Biochemist: The target is an SRPBCC domain-containing protein from Bacteroidota: MKKRPAKERVMMEFYLNSSPNALYDLLSTPSGFSEWYCQDVDVRGDQYTFIWDGEREATTMIGRKLGEVIRFRRNDDDDPEAFFEFRVRIDAMTNEVCLVVTDHAWPDEVEETRNLWTSQIETLSRVLGA

The starting nanobody, numbered sequentially along its chain: QVQLVESGGGLVQPGGSLRLSCAASGSTGGLTMRGWYRQAPGKQRELVAHIISDHLRIYADSVKGRFTISRDNAKNTVYLQMNSLKPEDTAVYYCNEREFITDRRGREVLSKYQSWGQGTQVTVSS

In silico complex, binder last:
Amino acid sequence: MKKRPAKERVMMEFYLNSSPNALYDLLSTPSGFSEWYCQDVDVRGDQYTFIWDGEREATTMIGRKLGEVIRFRRNDDDDPEAFFEFRVRIDAMTNEVCLVVTDHAWPDEVEETRNLWTSQIETLSRVLGA
Amino acid sequence: QVQLVESGGGLVQPGGSLRLSCAASGSTGGLTMRGWYRQAPGKQRELVAHIISDHLRIYADSVKGRFTISRDNAKNTVYLQMNSLKPEDTAVYYCNEREFITDRRGREVLSKYQSWGQGTQVTVSS
């Protein structure tokens, strides 16, 4: 692979009809992830392995604040600043629940990354019944 | 082929309201992202709002709190309710649709292919 410039931060805001607690549970538990993100999750301490047919994504949970945020680092990522994160927020003006997804992607993969998260969060939205 | 027809544009005074409609016809049985872009003279086309299914919504910062996107599945029509209109909202508004496709991981992802309507003019002026 040719050397690339540094990864770019990709931040997306999604408005959903959900309780904050229901949303956070789906974003932070093995059973929750298995409903929208992947087929299965193996968790050992802070090591989260997300599993699809034919693929695995090994990650480290590097931080959380219960009910609000959870952050992961992909174990095979060479960029020490890269992570992906889910943050649950209530919009003060509309009182709507907002999910903020932050990821990091090579500049030529930013649009694909946005499209992938949009698709995954649509699946999450259907699970919530929103 | 999906065909998108916009309506509801026009001339309105600042502070006024308009409702745009985007009706789709043609074959689509799958999940789609549909919404609105706008282009003012001399500017790049910019996102206004998108809706995915009935519930997941995305808005540009410049329209949050003023514009509301909604969908009537029975009519296969997406609406953009535009309130508190400002002169800077003056633009041609284009309806856009992208389909979801399956990637190599078996996940649904947005297609790069986009369908566009012909546009409807919105003018906000005294």

Structural biologist: All structures and binding changes here are computed, and none is confirmed by measurement.

Biochemist: The binder's Leu56, in CDR2, nestles against the target's Phe14, Leu16, Ile121 and Glu122. Would phenylalanine in place of Leu56 disrupt binding?

Structural biologist: Yes, predicted binding suffers, and no reliable pose emerges. This largely hydrophobic patch may lack room for a rigid ring. The starting design remains our reference.

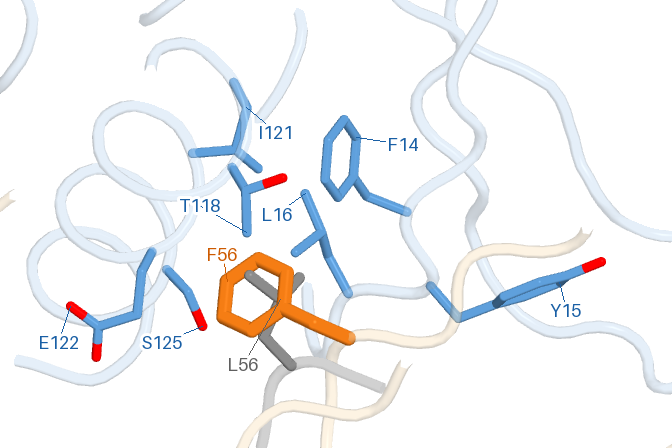
Phenylalanine in place of Leu56 near the target's Phe14, Leu16 and Ile121, with the old side chain gray, the new orange and target residues blue. Dashes in these pictures mark polar contacts in a single prediction; the discussion ignores those that don't recur across predictions.

Biochemist: The binder's Leu31, in CDR1, rests on the target's Glu122. Suppose we had histidine in place of Leu31. Would this be a poorer binder?

Structural biologist: Yes, a poorer one by prediction, with uncertain placement. Leucine perhaps covers the glutamate's aliphatic stem better than a polar ring can.

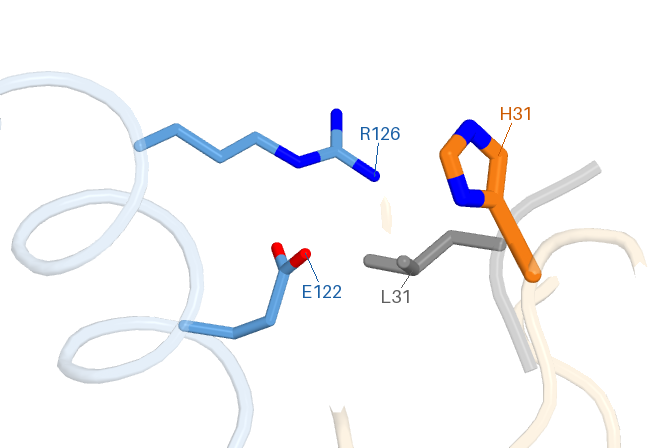
Histidine in place of Leu31, with the target's Glu122 and Arg126.

Biochemist: In CDR2, Ile58 leans on the target's Phe14. With tyrosine in place of Ile58, is binding more or less avid?

Structural biologist: Less avid, the predictions suggest. No dependable pose results, so crowding by the larger side chain is only a guess.

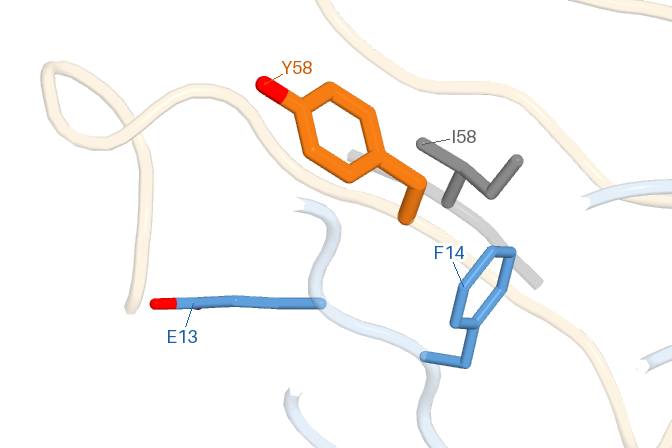
Tyrosine in place of Ile58, with the target's Glu13 and Phe14.

Biochemist: Next come asparagine in place of both Arg57 and Asp103, tyrosine in place of Arg104 and arginine in place of Glu108. Arg57 bonds backbone to backbone with the target's Tyr15 and pairs with its Glu96. In CDR3, Asp103 grazes target Leu116, Arg104 pairs with Glu55, and Glu108 bonds to Ser119 and Arg126, near Glu122. Is this variant predicted to be better?

Structural biologist: No, predicted worse, without a trustworthy pose. Lost salt bridges could matter, but no single substitution can be blamed.

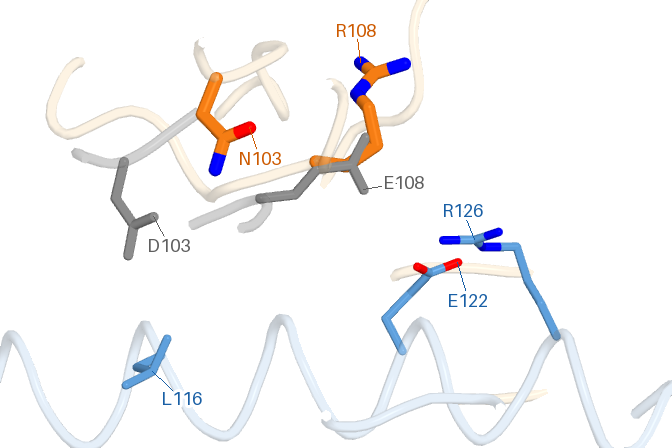
Arginine in place of Glu108 and asparagine in place of Asp103, laid onto the earlier pose near target Leu116, Glu122 and Arg126.

Biochemist: Ser53, in CDR2, only brushes the target's Glu122. Would glycine in place of Ser53 disrupt binding?

Structural biologist: No, it greatly enhances predicted binding, and this becomes the reference. Glycine still just brushes Glu122, while the binder's Ile52 gains contact with target Thr118 and its Val109 eases off Leu116. Removing the side chain may let CDR2 settle against the helix.

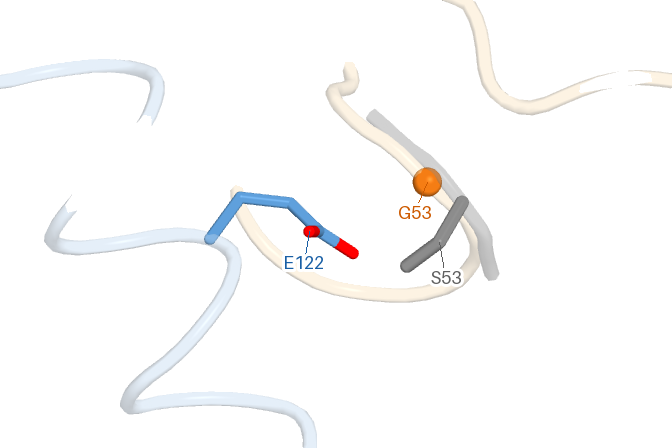
Glycine in place of Ser53, with the target's Glu122.

Biochemist: Suppose we had isoleucine in place of Leu56, tyrosine in place of Arg57, leucine in place of Ile58 and serine in place of Arg105. The first three meet the target around Phe14 and Tyr15, Arg57 also reaching Asn17 and Glu96; Arg105 pairs with target Glu55. Would this be a poorer binder?

Structural biologist: Yes, far poorer in the model, with no convincing pose. Reshaping CDR2's packing while removing positive charges may be too much, though the effects cannot be separated.

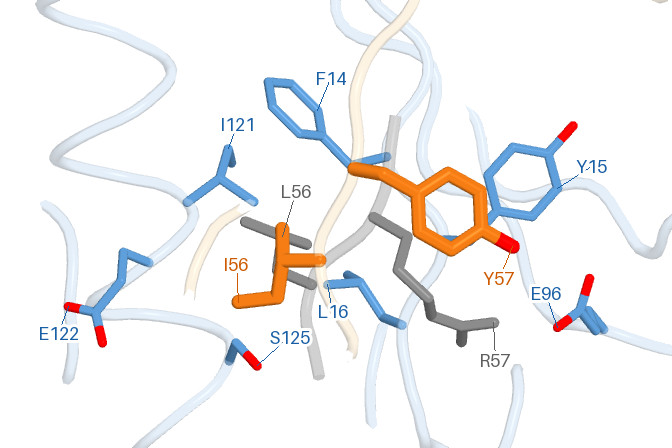
Isoleucine in place of Leu56 and tyrosine in place of Arg57, near target Phe14, Tyr15 and Glu96.

Biochemist: Ile52, in CDR2, now lies against the target's Thr118 and Glu122. With valine in place of Ile52, is binding more or less avid?

Structural biologist: More avid, by prediction, so valine joins the reference. It touches the same residues, so contacts don't explain the gain; a smaller side chain may simply fit more comfortably.

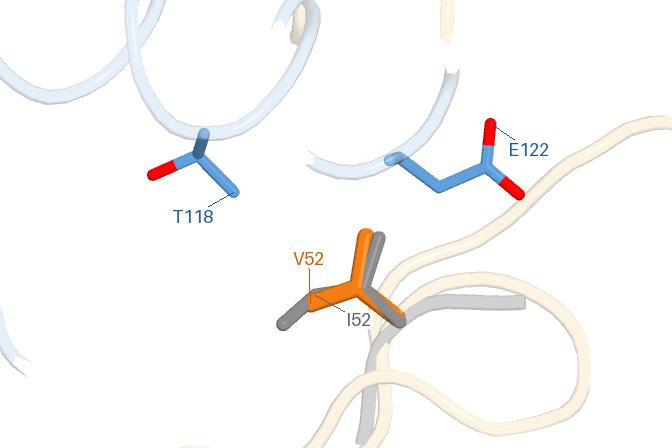
Valine in place of Ile52, with the target's Thr118 and Glu122.

Biochemist: Take proline in place of Leu31, lysine in place of Arg57, isoleucine in place of Phe100 and glycine in place of Arg105. The originals meet target Glu122, the Tyr15 region, Ser119 and Glu55, respectively. Is this predicted to be better?

Structural biologist: No, predicted far worse. Pro31 and Gly105 make no lasting contact, and Ile100 shifts to Glu122. Lys57 keeps the backbone bond to Tyr15 but loses the packing there and the links to Asn17 and Glu96. The binder's Arg107 and Glu108 gain contacts with target Trp52 and Thr123, respectively, which apparently cannot offset these combined losses.

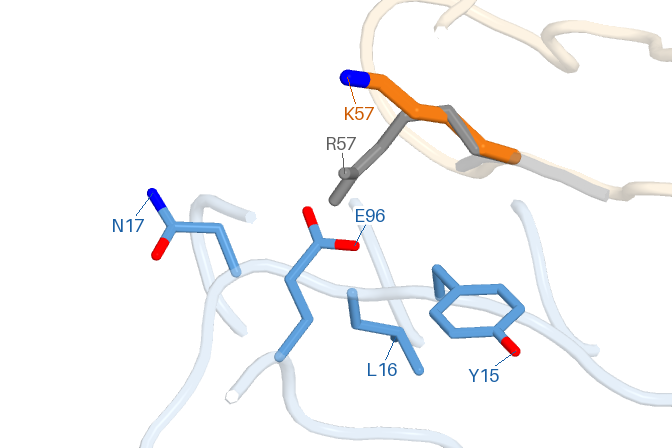
Lysine in place of Arg57, with target Tyr15, Leu16, Asn17 and Glu96.

Biochemist: The binder's Glu108 bonds to target Ser119 and pairs with Arg126, but sits near the like-charged Glu122. Would arginine in place of Glu108, alone, disrupt binding?

Structural biologist: No, predicted binding looks undisturbed, and the reference stands. Arginine bonds to Ser119 and Thr123 and pairs with Glu122, but now faces Arg126. Attraction and repulsion seem to trade places.

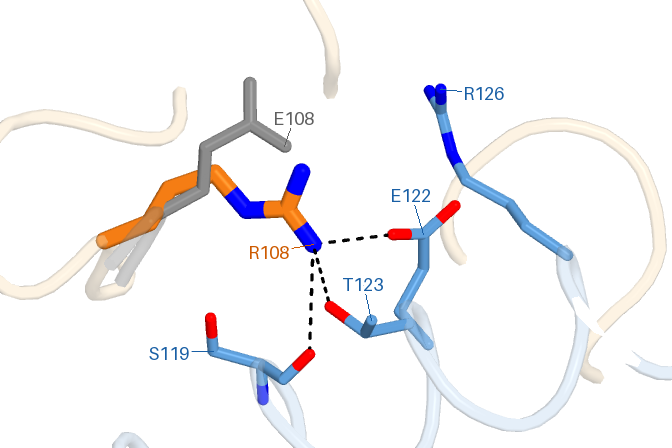
Arginine in place of Glu108, with target Ser119, Glu122, Thr123 and Arg126.

Biochemist: His55, in CDR2, touches the target's Ala130 and hydrogen-bonds to its backbone. Suppose we had asparagine in place of His55. Would this be a poorer binder?

Structural biologist: No, computed to be about as good, so we keep the reference. Asparagine bonds to target Asn17 instead, probably an even exchange.

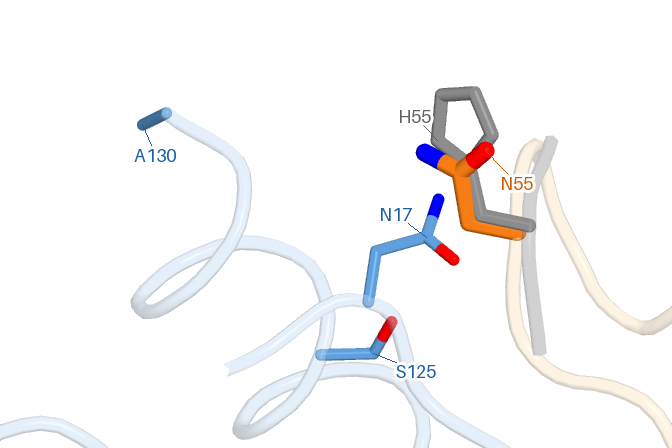
Asparagine in place of His55, with target Asn17, Ser125 and Ala130.

Biochemist: Within CDR3, consider asparagine in place of Arg98, proline in place of Arg104, arginine in place of Glu108 and aspartate in place of Lys112. Arg98 bonds to target Asn115 and Glu108 to Ser119 and Arg126; the others currently lack stable contacts. Is binding more or less avid?

Structural biologist: Apparently neither; predicted binding looks unchanged, and the reference stays. Of the new residues, only Arg108 holds a contact, resting on Ser119. The binder's Arg107 gains a salt bridge to target Glu112, while its Leu110 leaves Thr118. Gains and losses may cancel.

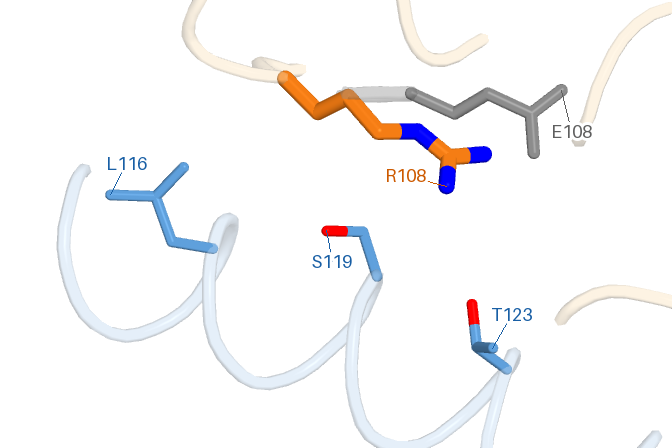
Arginine in place of Glu108, with the old binder laid onto the new pose, near target Leu116, Ser119 and Thr123.

Biochemist: Now combine asparagine in place of His55, leucine in place of Arg98, proline in place of Arg104 and arginine in place of Glu108. His55 meets target Ala130, and the other originals sit as just described. Is this predicted to be better?

Structural biologist: Yes, predicted better, and all four enter the reference. Asn55 bonds to target Ser125, Arg108 bonds to Ser119 and Thr123 and pairs with Glu122, and Arg107 pairs with Glu112. Leu98 and Pro104 have no persistent target contact. Asn55 and Arg108 were each neutral alone, so the gain seems to depend on their context.

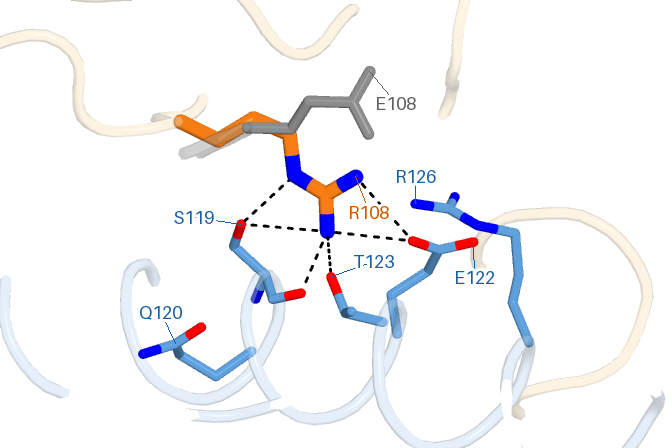
Arginine in place of Glu108, with target Ser119, Glu122, Thr123 and Arg126.

Biochemist: Would serine in place of Gly29, isoleucine in place of Val52, valine in place of Ile101 and glutamine in place of Arg108 disrupt binding? Val52 touches target Thr118 and Glu122, Arg108 holds Ser119, Glu122 and Thr123, and the others touch nothing consistently.

Structural biologist: Yes, severely, in the prediction. Ile52 keeps valine's contacts, and Ser29 and Val101 add none. Gln108 retains only a backbone bond to Ser119, and Arg107 loses target Glu112. The missing salt bridges and the return to isoleucine plausibly both contribute.

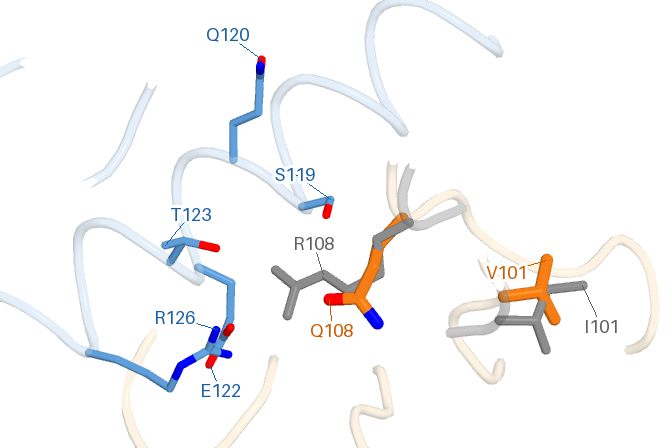
Glutamine in place of Arg108 and valine in place of Ile101, near target Ser119, Glu122 and Thr123.

Biochemist: Gly53 lightly touches the target's Glu122. Suppose we had leucine in place of Gly53. Would this be a poorer binder?

Structural biologist: Yes, predicted far poorer, with no credible pose. Since glycine also beats serine, the position probably needs minimal bulk or glycine's backbone freedom.

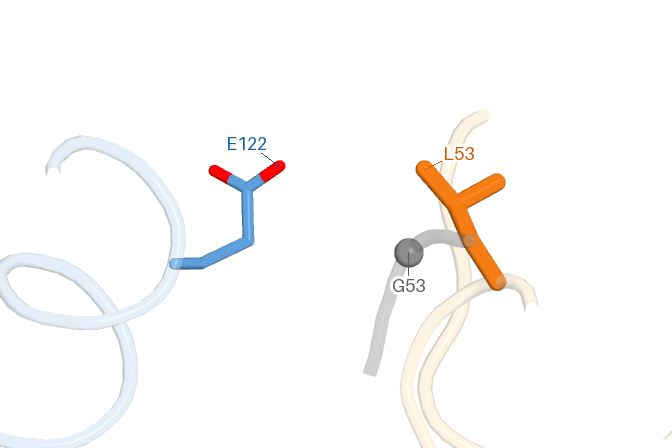
Leucine in place of Gly53, with the target's Glu122.

Biochemist: Arg108 engages target Ser119, Glu122 and Thr123, near Arg126. With glutamate in place of Arg108, is binding more or less avid?

Structural biologist: Less avid, as modelled. Glutamate keeps just the backbone bond to Ser119, without regaining Arg126. The binder's Asn55 loses target Ser125, although its Lys64 gains Tyr15. Arginine thus seems useful in this background, despite being neutral earlier.

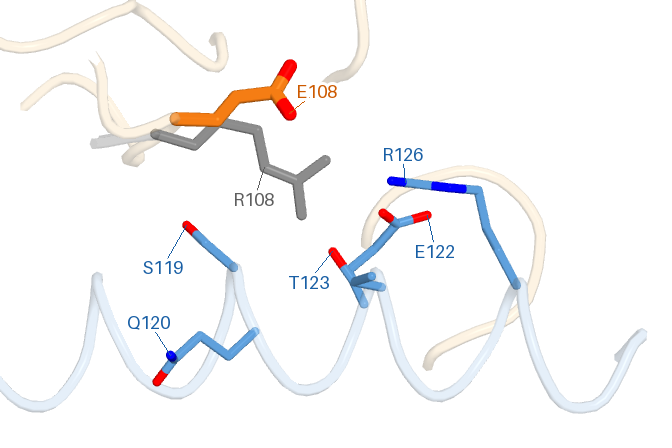
Glutamate in place of Arg108, with target Ser119, Glu122, Thr123 and Arg126.

Biochemist: Consider aspartate in place of Tyr59, asparagine in place of Arg105, phenylalanine in place of Arg108 and glycine in place of Val109. Tyr59 lies on target Tyr15, Arg108 holds the helix around Glu122, and Arg105 and Val109 skim Glu55 and Leu116, respectively. Is this predicted to be better?

Structural biologist: No, predicted far worse, and its placement is unresolved. Losing aromatic packing and Arg108's polar bonds could both hurt, but neither is isolated.

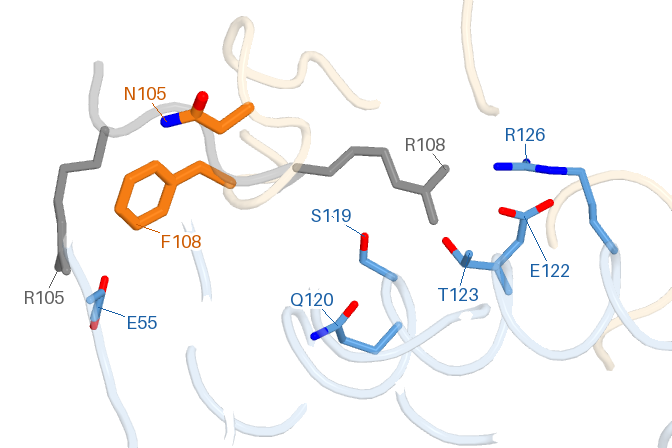
Phenylalanine in place of Arg108 and asparagine in place of Arg105, laid onto the earlier pose near target Glu55, Ser119 and Glu122.

Biochemist: Would arginine in place of Tyr59, the CDR2 residue lying on target Tyr15, disrupt binding?

Structural biologist: Yes, predicted binding weakens. Arginine still touches Tyr15 and adds a salt bridge to target Glu96. However, the binder's Lys64 trades target Glu13 for Asp91, nearing the like-charged Arg89, and Asn55 loses Ser125. The new bridge may not repay that rearrangement.

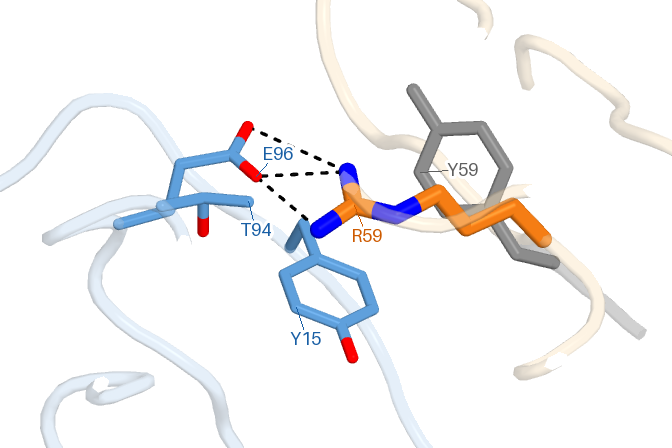
Arginine in place of Tyr59, with target Tyr15, Thr94 and Glu96.

Biochemist: Which design is best overall?

Structural biologist: The reference carrying Val52, Gly53, Asn55, Leu98, Pro104 and Arg108, confidently placed and predicted to bind far better than the start: QVQLVESGGGLVQPGGSLRLSCAASGSTGGLTMRGWYRQAPGKQRELVAHIVGDNLRIYADSVKGRFTISRDNAKNTVYLQMNSLKPEDTAVYYCNELEFITDPRGRRVLSKYQSWGQGTQVTVSS

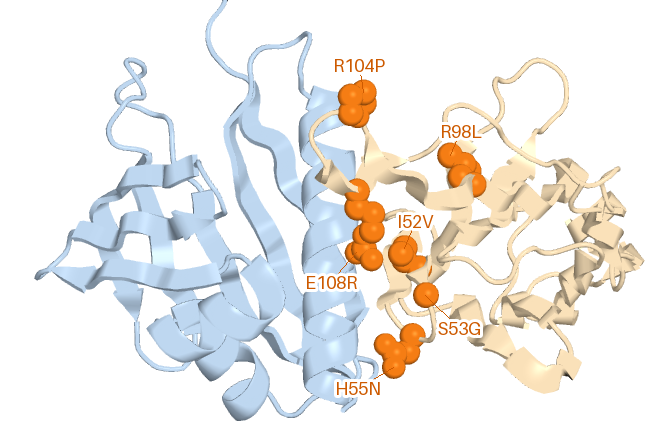
The final complex, target pale blue and binder pale orange, with side chains that differ from the start as orange spheres.

Biochemist: What does this target want from a binder?

Structural biologist: The predictions favor a snug CDR2 between the target's Phe14 strand and Glu122 helix, with aliphatic Leu56 and Ile58, compact Val52 and Gly53, and CDR1's Leu31 alongside. The binder's Arg57 and Tyr59 hold target Tyr15, and its Arg57 and Lys64 answer Glu96 and Glu13. In CDR3, Phe100 and Leu110 cover the helix, while Arg107 and Arg108 meet target Glu112 and Glu122, the latter arginine helping only in combination. The predictions discourage rings at binder positions 31, 56 and 58, bulk at 53, and trading Tyr59 for an extra salt bridge.